The surface this nanobody covers on its target, a DUF4242 domain-containing protein, is mostly helical, with a neighbouring strand and loops at the margins. It mixes charged and polar side chains with prolines and a hydrophobic patch. All structures and binding outcomes here are computed predictions, and none is measured in an experiment.

Target sequence: MAERDAALPPDACVAPSNGTPPDEEDAMYVVVHHKILNPETAFPRGQALIDGTGAPDGTRVLQFYPHVDGSVVTCLWETNSVADVQAFADATLGDASVNVCYEVDTEKAFADPPAGLRPKSAPDA

Starting nanobody sequence: QVQLVESGGGLVQPGGSLRLSCAASGFNFSFYGMNWVRQPPGKGLEWVSGIKAFSGTKTYADSVEGRFTIIRDNDKKMVYLQMTSLKTEDTAVYYCARYNPFDRESALDHEGQGTQVTVSS

Here is the predicted structure of the unmutated complex.
Amino acid sequence: MAERDAALPPDACVAPSNGTPPDEEDAMYVVVHHKILNPETAFPRGQALIDGTGAPDGTRVLQFYPHVDGSVVTCLWETNSVADVQAFADATLGDASVNVCYEVDTEKAFADPPAGLRPKSAPDA
Amino acid sequence: QVQLVESGGGLVQPGGSLRLSCAASGFNFSFYGMNWVRQPPGKGLEWVSGIKAFSGTKTYADSVEGRFTIIRDNDKKMVYLQMTSLKTEDTAVYYCARYNPFDRESALDHEGQGTQVTVSS
């Protein structure tokens, strides 16, 4: 079916009386699958991803799903481009992980708050 | 914001025992290998023991192997050093340190203020 960009009308960016860009048209979500090659190195480096240290503007991790044995991690990101997440993950994790990113189809996707998982929080005091 | 707070040091006679504690905060503790290092009077830092985050492998300097045991508790974000058969040569300030993933020599960082262990008759 129609691609999101191809379906958008040209005047979405220039509606004069409103002047406000649509917020949800700028939201992009990316899933990252990490194949962890060395968890002893990958997880400490991954703290920089979680904290956003060195992240491009607007690029941050929202959800973090590590496998119980540390061999695989799946994350959900908010970002402006898939390339930003791919580059940030690759640079940060280096040879400790192979990272595969894909853009989420926001028209088909859904998310409920997971009841059994902790919220993302600042490191403990 | 990373904090490591050591405690449990004190004055003890040779052959005695102590348990040092290190309370960690400000980072995802379960991600990092943790270590004890010490600084004897008038000397540089020397590595004592380490425990890996995922394998749980414990390692010890030759001078303490068989006498010291490193333990981690991820739920409490604590690392401990159980010391037995203490010798006067074990006199030092003991520091808790975490593995630095960006140093090629596996350098240790974020040491706290340390806890003094004095082994003296």

Numbering runs sequentially along each chain, without an antibody numbering scheme. Each candidate makes one swap in the running best, initially the starting nanobody, and is compared with it.

Would Asn28Ile tighten or loosen the predicted grip on the target?

Result: Loosen it. The binder's Asn28 rests against target Gln47 and hydrogen-bonds to it. Isoleucine has no polar side chain to offer, but this candidate has no reliably modelled pose, so the cause is uncertain. The swap is set aside.

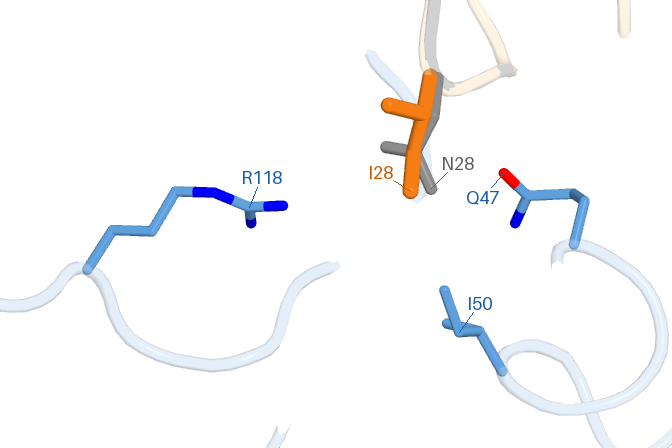
Asn28Ile is overlaid on the earlier pose, with the old side chain gray, the new one orange and target Gln47, Ile50 and Arg118 blue. Each close-up shows one of several predicted models, with close polar atoms joined by dashes; a bond that most other predictions lack is treated as absent in the text.

How would you characterise the predicted binding outcome of Phe31Leu?

Result: Impaired binding. Phe31 of the binder sits against the hydrophobic patch of target Phe43, Ile50 and Phe64. With leucine, the nanobody cannot be placed with confidence. A smaller, nonaromatic side chain probably covers the patch less well, and Phe31 stays.

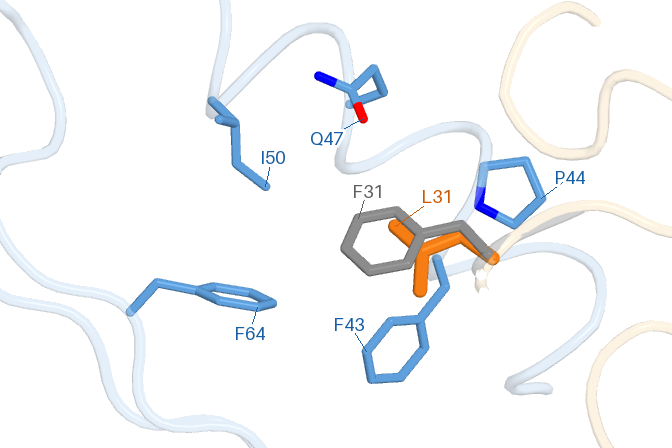
Phe31Leu is overlaid on the earlier pose beside target Phe43, Ile50 and Phe64.

Relative to the running best, is the Tyr32Val candidate predicted to be a tighter or a looser binder?

Result: Looser. The binder's Tyr32 lies against target Pro44, and aromatic rings often pair well with proline. The valine candidate's placement is uncertain, perhaps because its short branch cannot reach as far. It is not kept.

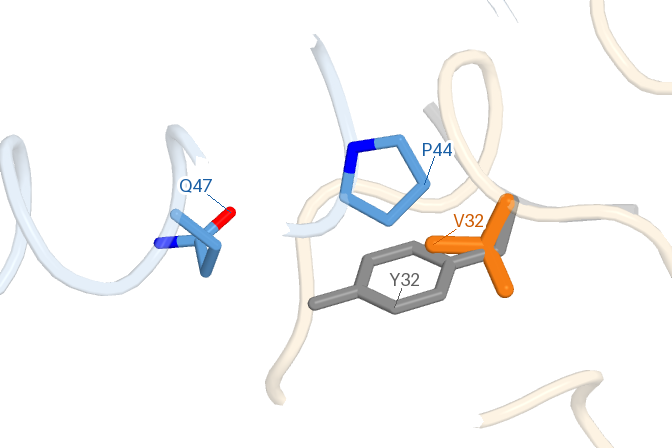
Tyr32Val is overlaid on the earlier pose near target Pro44 and Gln47.

Is predicted binding to the target enhanced by Phe54Arg?

Result: No, diminished. Binder Phe54 nestles against target Pro39, Glu40 and Phe43, with a backbone hydrogen bond to Glu40. Arginine might seem a match for that glutamate, yet it yields no dependable pose. The site appears to prefer a hydrophobic ring to a flexible positive charge, and Phe54 remains.

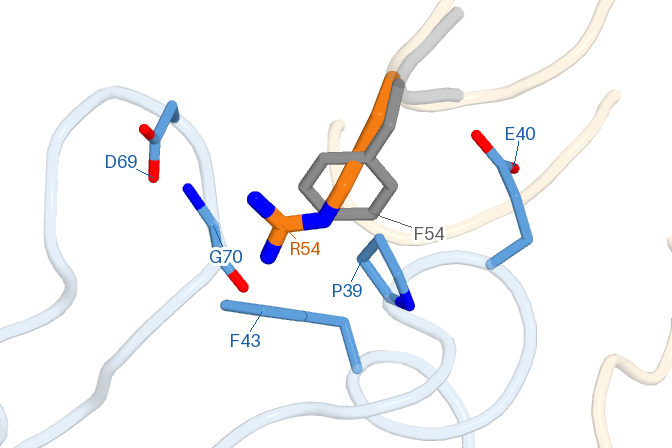
Phe54Arg is overlaid on the earlier pose beside target Pro39, Glu40 and Phe43.

Could Ser55Gly give the binder a tighter predicted hold on the target?

Result: No, a looser hold. The binder's Ser55 only grazes target Glu40, and the glycine candidate cannot be positioned reliably, so contacts explain little. Glycine may make this loop too flexible. Serine stays.

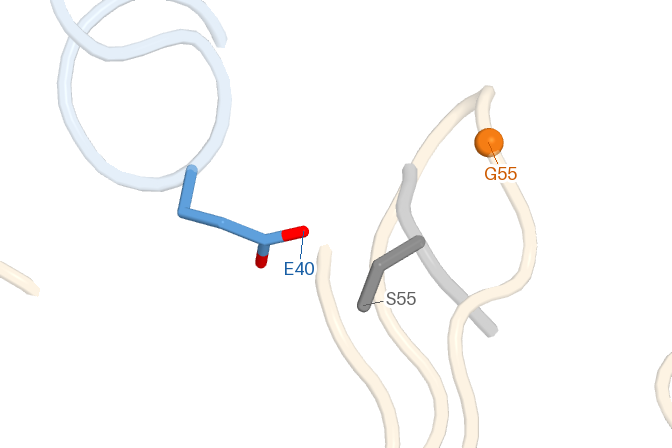
Ser55Gly is shown with target Glu40.

Would Pro101Gln tighten or loosen the modelled grip?

Result: Loosen it. Binder Pro101 touches target Pro44 and Arg45 and has a backbone hydrogen bond to Arg45. No trustworthy arrangement emerges with glutamine, whose longer side chain may be hard to fit so close to the helix. The running best is unchanged.

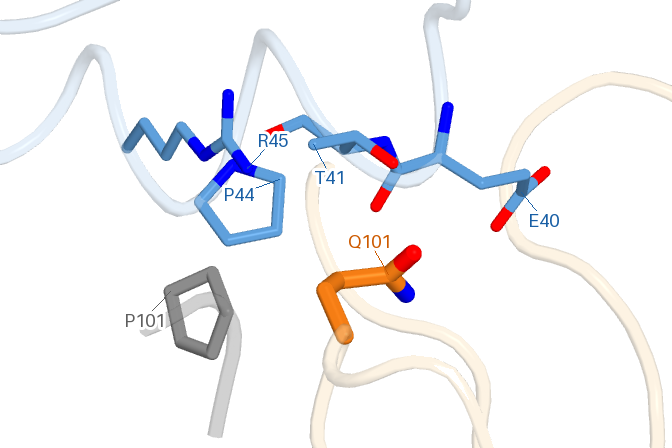
Pro101Gln is shown with target Glu40, Thr41, Pro44 and Arg45.

What binding outcome is computed for Ala53Asn?

Result: Impaired binding. The binder's Ala53 meets target Glu40 through a backbone hydrogen bond. A larger side chain could disturb that close approach, although the asparagine candidate's pose is too uncertain to tell. Alanine is retained.

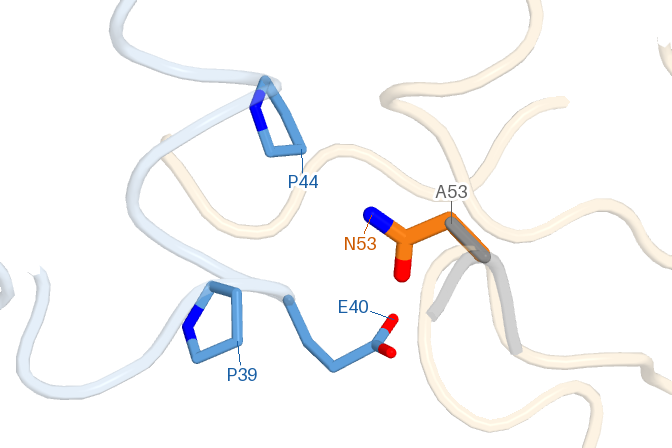
Ala53Asn is overlaid on the earlier pose near target Pro39, Glu40 and Pro44.

Compared with the running best, is the Tyr32Ile candidate expected to bind more tightly or more loosely?

Result: More loosely. Tyrosine's contact with target Pro44 gives way to an unresolved pose, and the swap is dropped. Both isoleucine and valine fall short, which suggests that a branched hydrophobic side chain cannot stand in for a flat ring here.

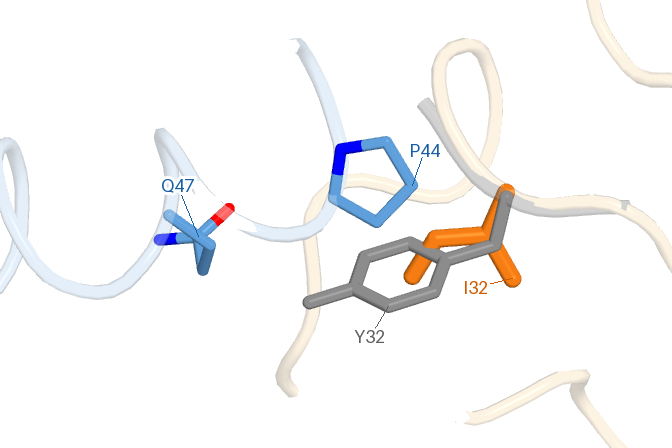
Tyr32Ile is overlaid on the earlier pose near target Pro44 and Gln47.

Does Ala53Tyr enhance predicted binding?

Result: No, it diminishes it. Where alanine allows a backbone hydrogen bond to target Glu40, tyrosine leaves the nanobody without a convincing placement. Together with the asparagine candidate, this points to limited room at binder position 53, and alanine stays.

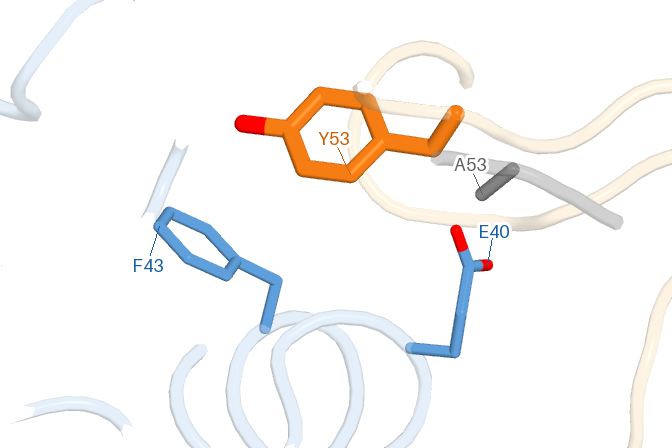
Ala53Tyr is shown with target Glu40 and Phe43.

Could Tyr32Phe give the binder a tighter modelled hold?

Result: Yes, a tighter hold. Binder Phe32 keeps tyrosine's contact with target Pro44 and also leans on Gln47. The swap removes only a hydroxyl, which may let the ring settle more snugly against the helix. This candidate becomes the running best.

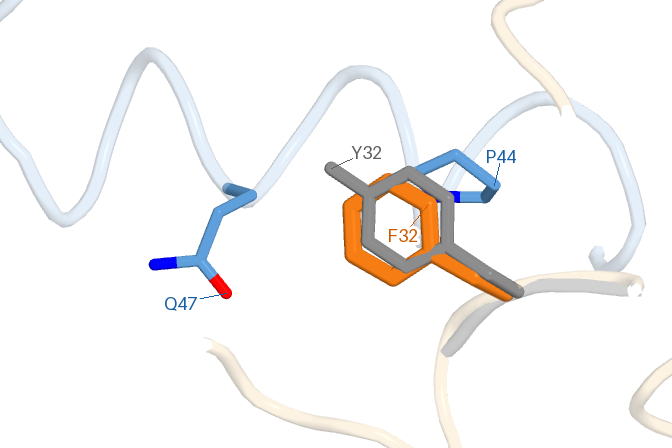
Tyr32Phe is shown with target Pro44 and Gln47.

Would Phe31Ala tighten or loosen the predicted grip?

Result: Loosen it, by a wide margin. The ring that meets target Phe43, Ile50 and Phe64 is cut back to a methyl group, and no reliable pose remains. Alanine presumably leaves the hydrophobic patch largely uncovered. Phe31 is kept.

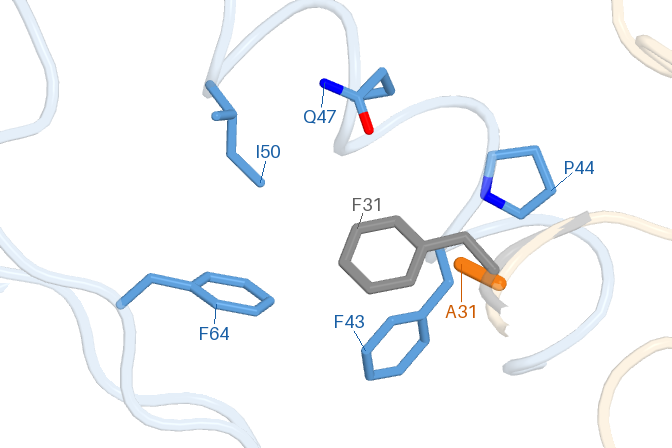
Phe31Ala is overlaid on the earlier pose beside target Phe43, Ile50 and Phe64.

How would you characterise the predicted binding outcome of Asn28Ile in the running best that carries Phe32?

Result: Greatly improved binding. Here binder Asn28 rests on target Gln47 and makes both backbone and side-chain hydrogen bonds with it. Ile28 gives up the side-chain bond, keeps the backbone bond and the packing, and also reaches target Pro123. Added nonpolar contact may outweigh the lost bond.

The same swap is unfavourable alongside Tyr32, so its value depends on binder position 32. Both Ile28 and Phe32 touch target Gln47, which may link them, though the contacts do not establish how. The running best now carries both swaps.

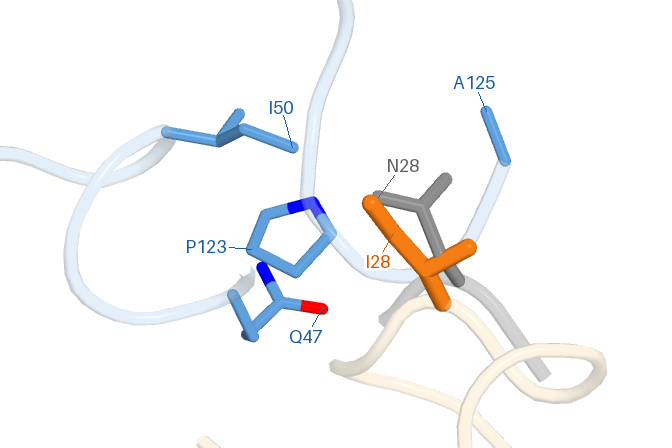
Asn28Ile is shown with target Gln47, Ile50, Pro123 and Ala125.

Relative to the running best, is the Lys52Glu candidate a tighter or a looser binder in the prediction?

Result: Much looser. Binder Lys52 lies against target Glu40. Glutamate still touches that residue but brings like charges together, and repulsion plausibly explains why the nanobody shifts. Binder Lys77 gains a salt bridge to target Asp124, while binder Tyr99 loses contact with target Pro44 and binder Pro101 loses its backbone hydrogen bond to target Arg45. Lysine stays.

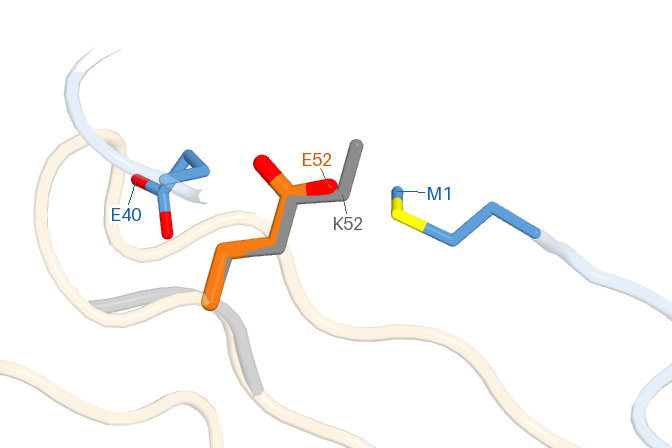
Lys52Glu is shown with target Met1 and Glu40, with the old binder overlaid on the new pose.

Is predicted binding enhanced by Phe31Leu with Ile28 and Phe32 in place?

Result: No, sharply diminished. Without the ring against target Phe43, Ile50 and Phe64, the pose again becomes uncertain. Leucine falls short in both backgrounds, suggesting that this patch needs phenylalanine's broad surface. The swap is discarded.

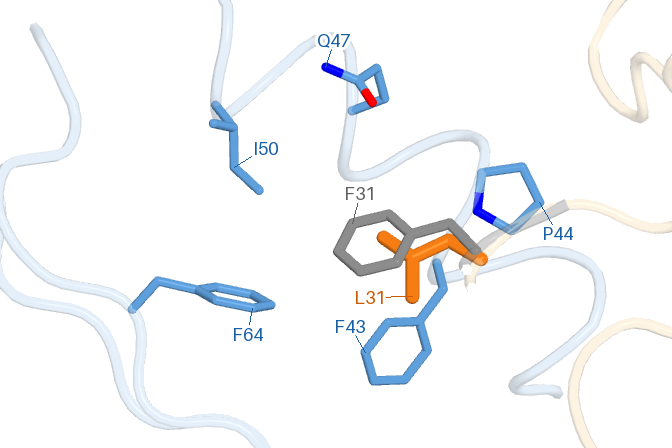
Phe31Leu is overlaid on the earlier pose among target Phe43, Pro44, Gln47, Ile50 and Phe64.

Could Pro101Gly give the binder a tighter computed hold on the target?

Result: Yes, a tighter hold. Binder Gly101 keeps the backbone hydrogen bond to target Arg45 but gives up proline's packing against Pro44 and Arg45. Binder Tyr99 also leaves target Pro44. These losses do not explain the gain. Glycine may let the backbone settle more comfortably without the bulk that glutamine brings. The swap is carried forward.

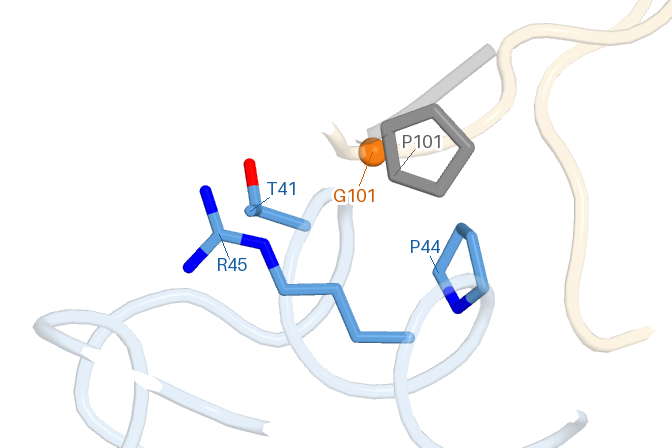
Pro101Gly is shown with target Thr41, Pro44 and Arg45.

The best design overall combines Asn28Ile, Tyr32Phe and Pro101Gly, and its predicted binding ranks far above that of the starting nanobody.

Final sequence: QVQLVESGGGLVQPGGSLRLSCAASGFIFSFFGMNWVRQPPGKGLEWVSGIKAFSGTKTYADSVEGRFTIIRDNDKKMVYLQMTSLKTEDTAVYYCARYNGFDRESALDHEGQGTQVTVSS

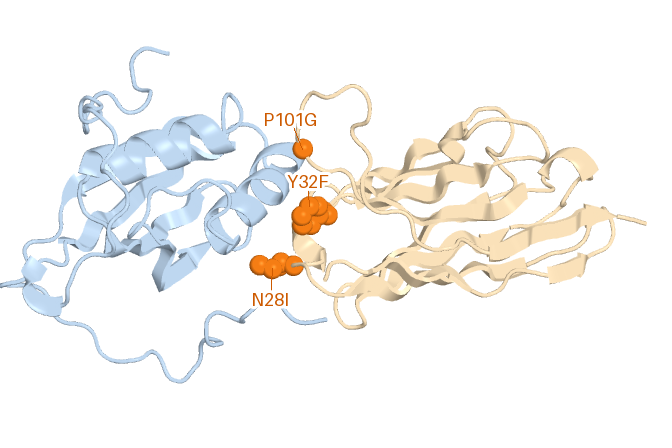
The whole final complex shows the target in pale blue and the binder in pale orange, with side chains that differ from the start as orange spheres.

For this target, the predictions favour a binder that lays aromatic rings along the helical surface. Binder Phe31 covers target Phe43, Gln47, Ile50 and Phe64, binder Phe32 meets target Pro44 and Gln47, and binder Phe54 meets target Pro39, Glu40 and Phe43. Binder Phe102, which is never varied, rests on target Arg45. Hydrophobic isoleucine is preferred at binder position 28, beside target Gln47, when Phe32 accompanies it.

Backbone hydrogen bonds complete the modelled interface, joining binder Ala53, Phe54 and Ser55 to target Glu40, binder Gly101 to target Arg45, and binder Ile28 to target Gln47. Binder Tyr99 adds a hydrogen bond to target Thr41. The predictions favour small residues at several of these close approaches: alanine at 53, serine rather than glycine at 55, and glycine at 101. They disfavour trading away the binder's rings at 31, 32 or 54, adding bulk at 53 or 101, and replacing its Lys52 with a negative charge next to target Glu40.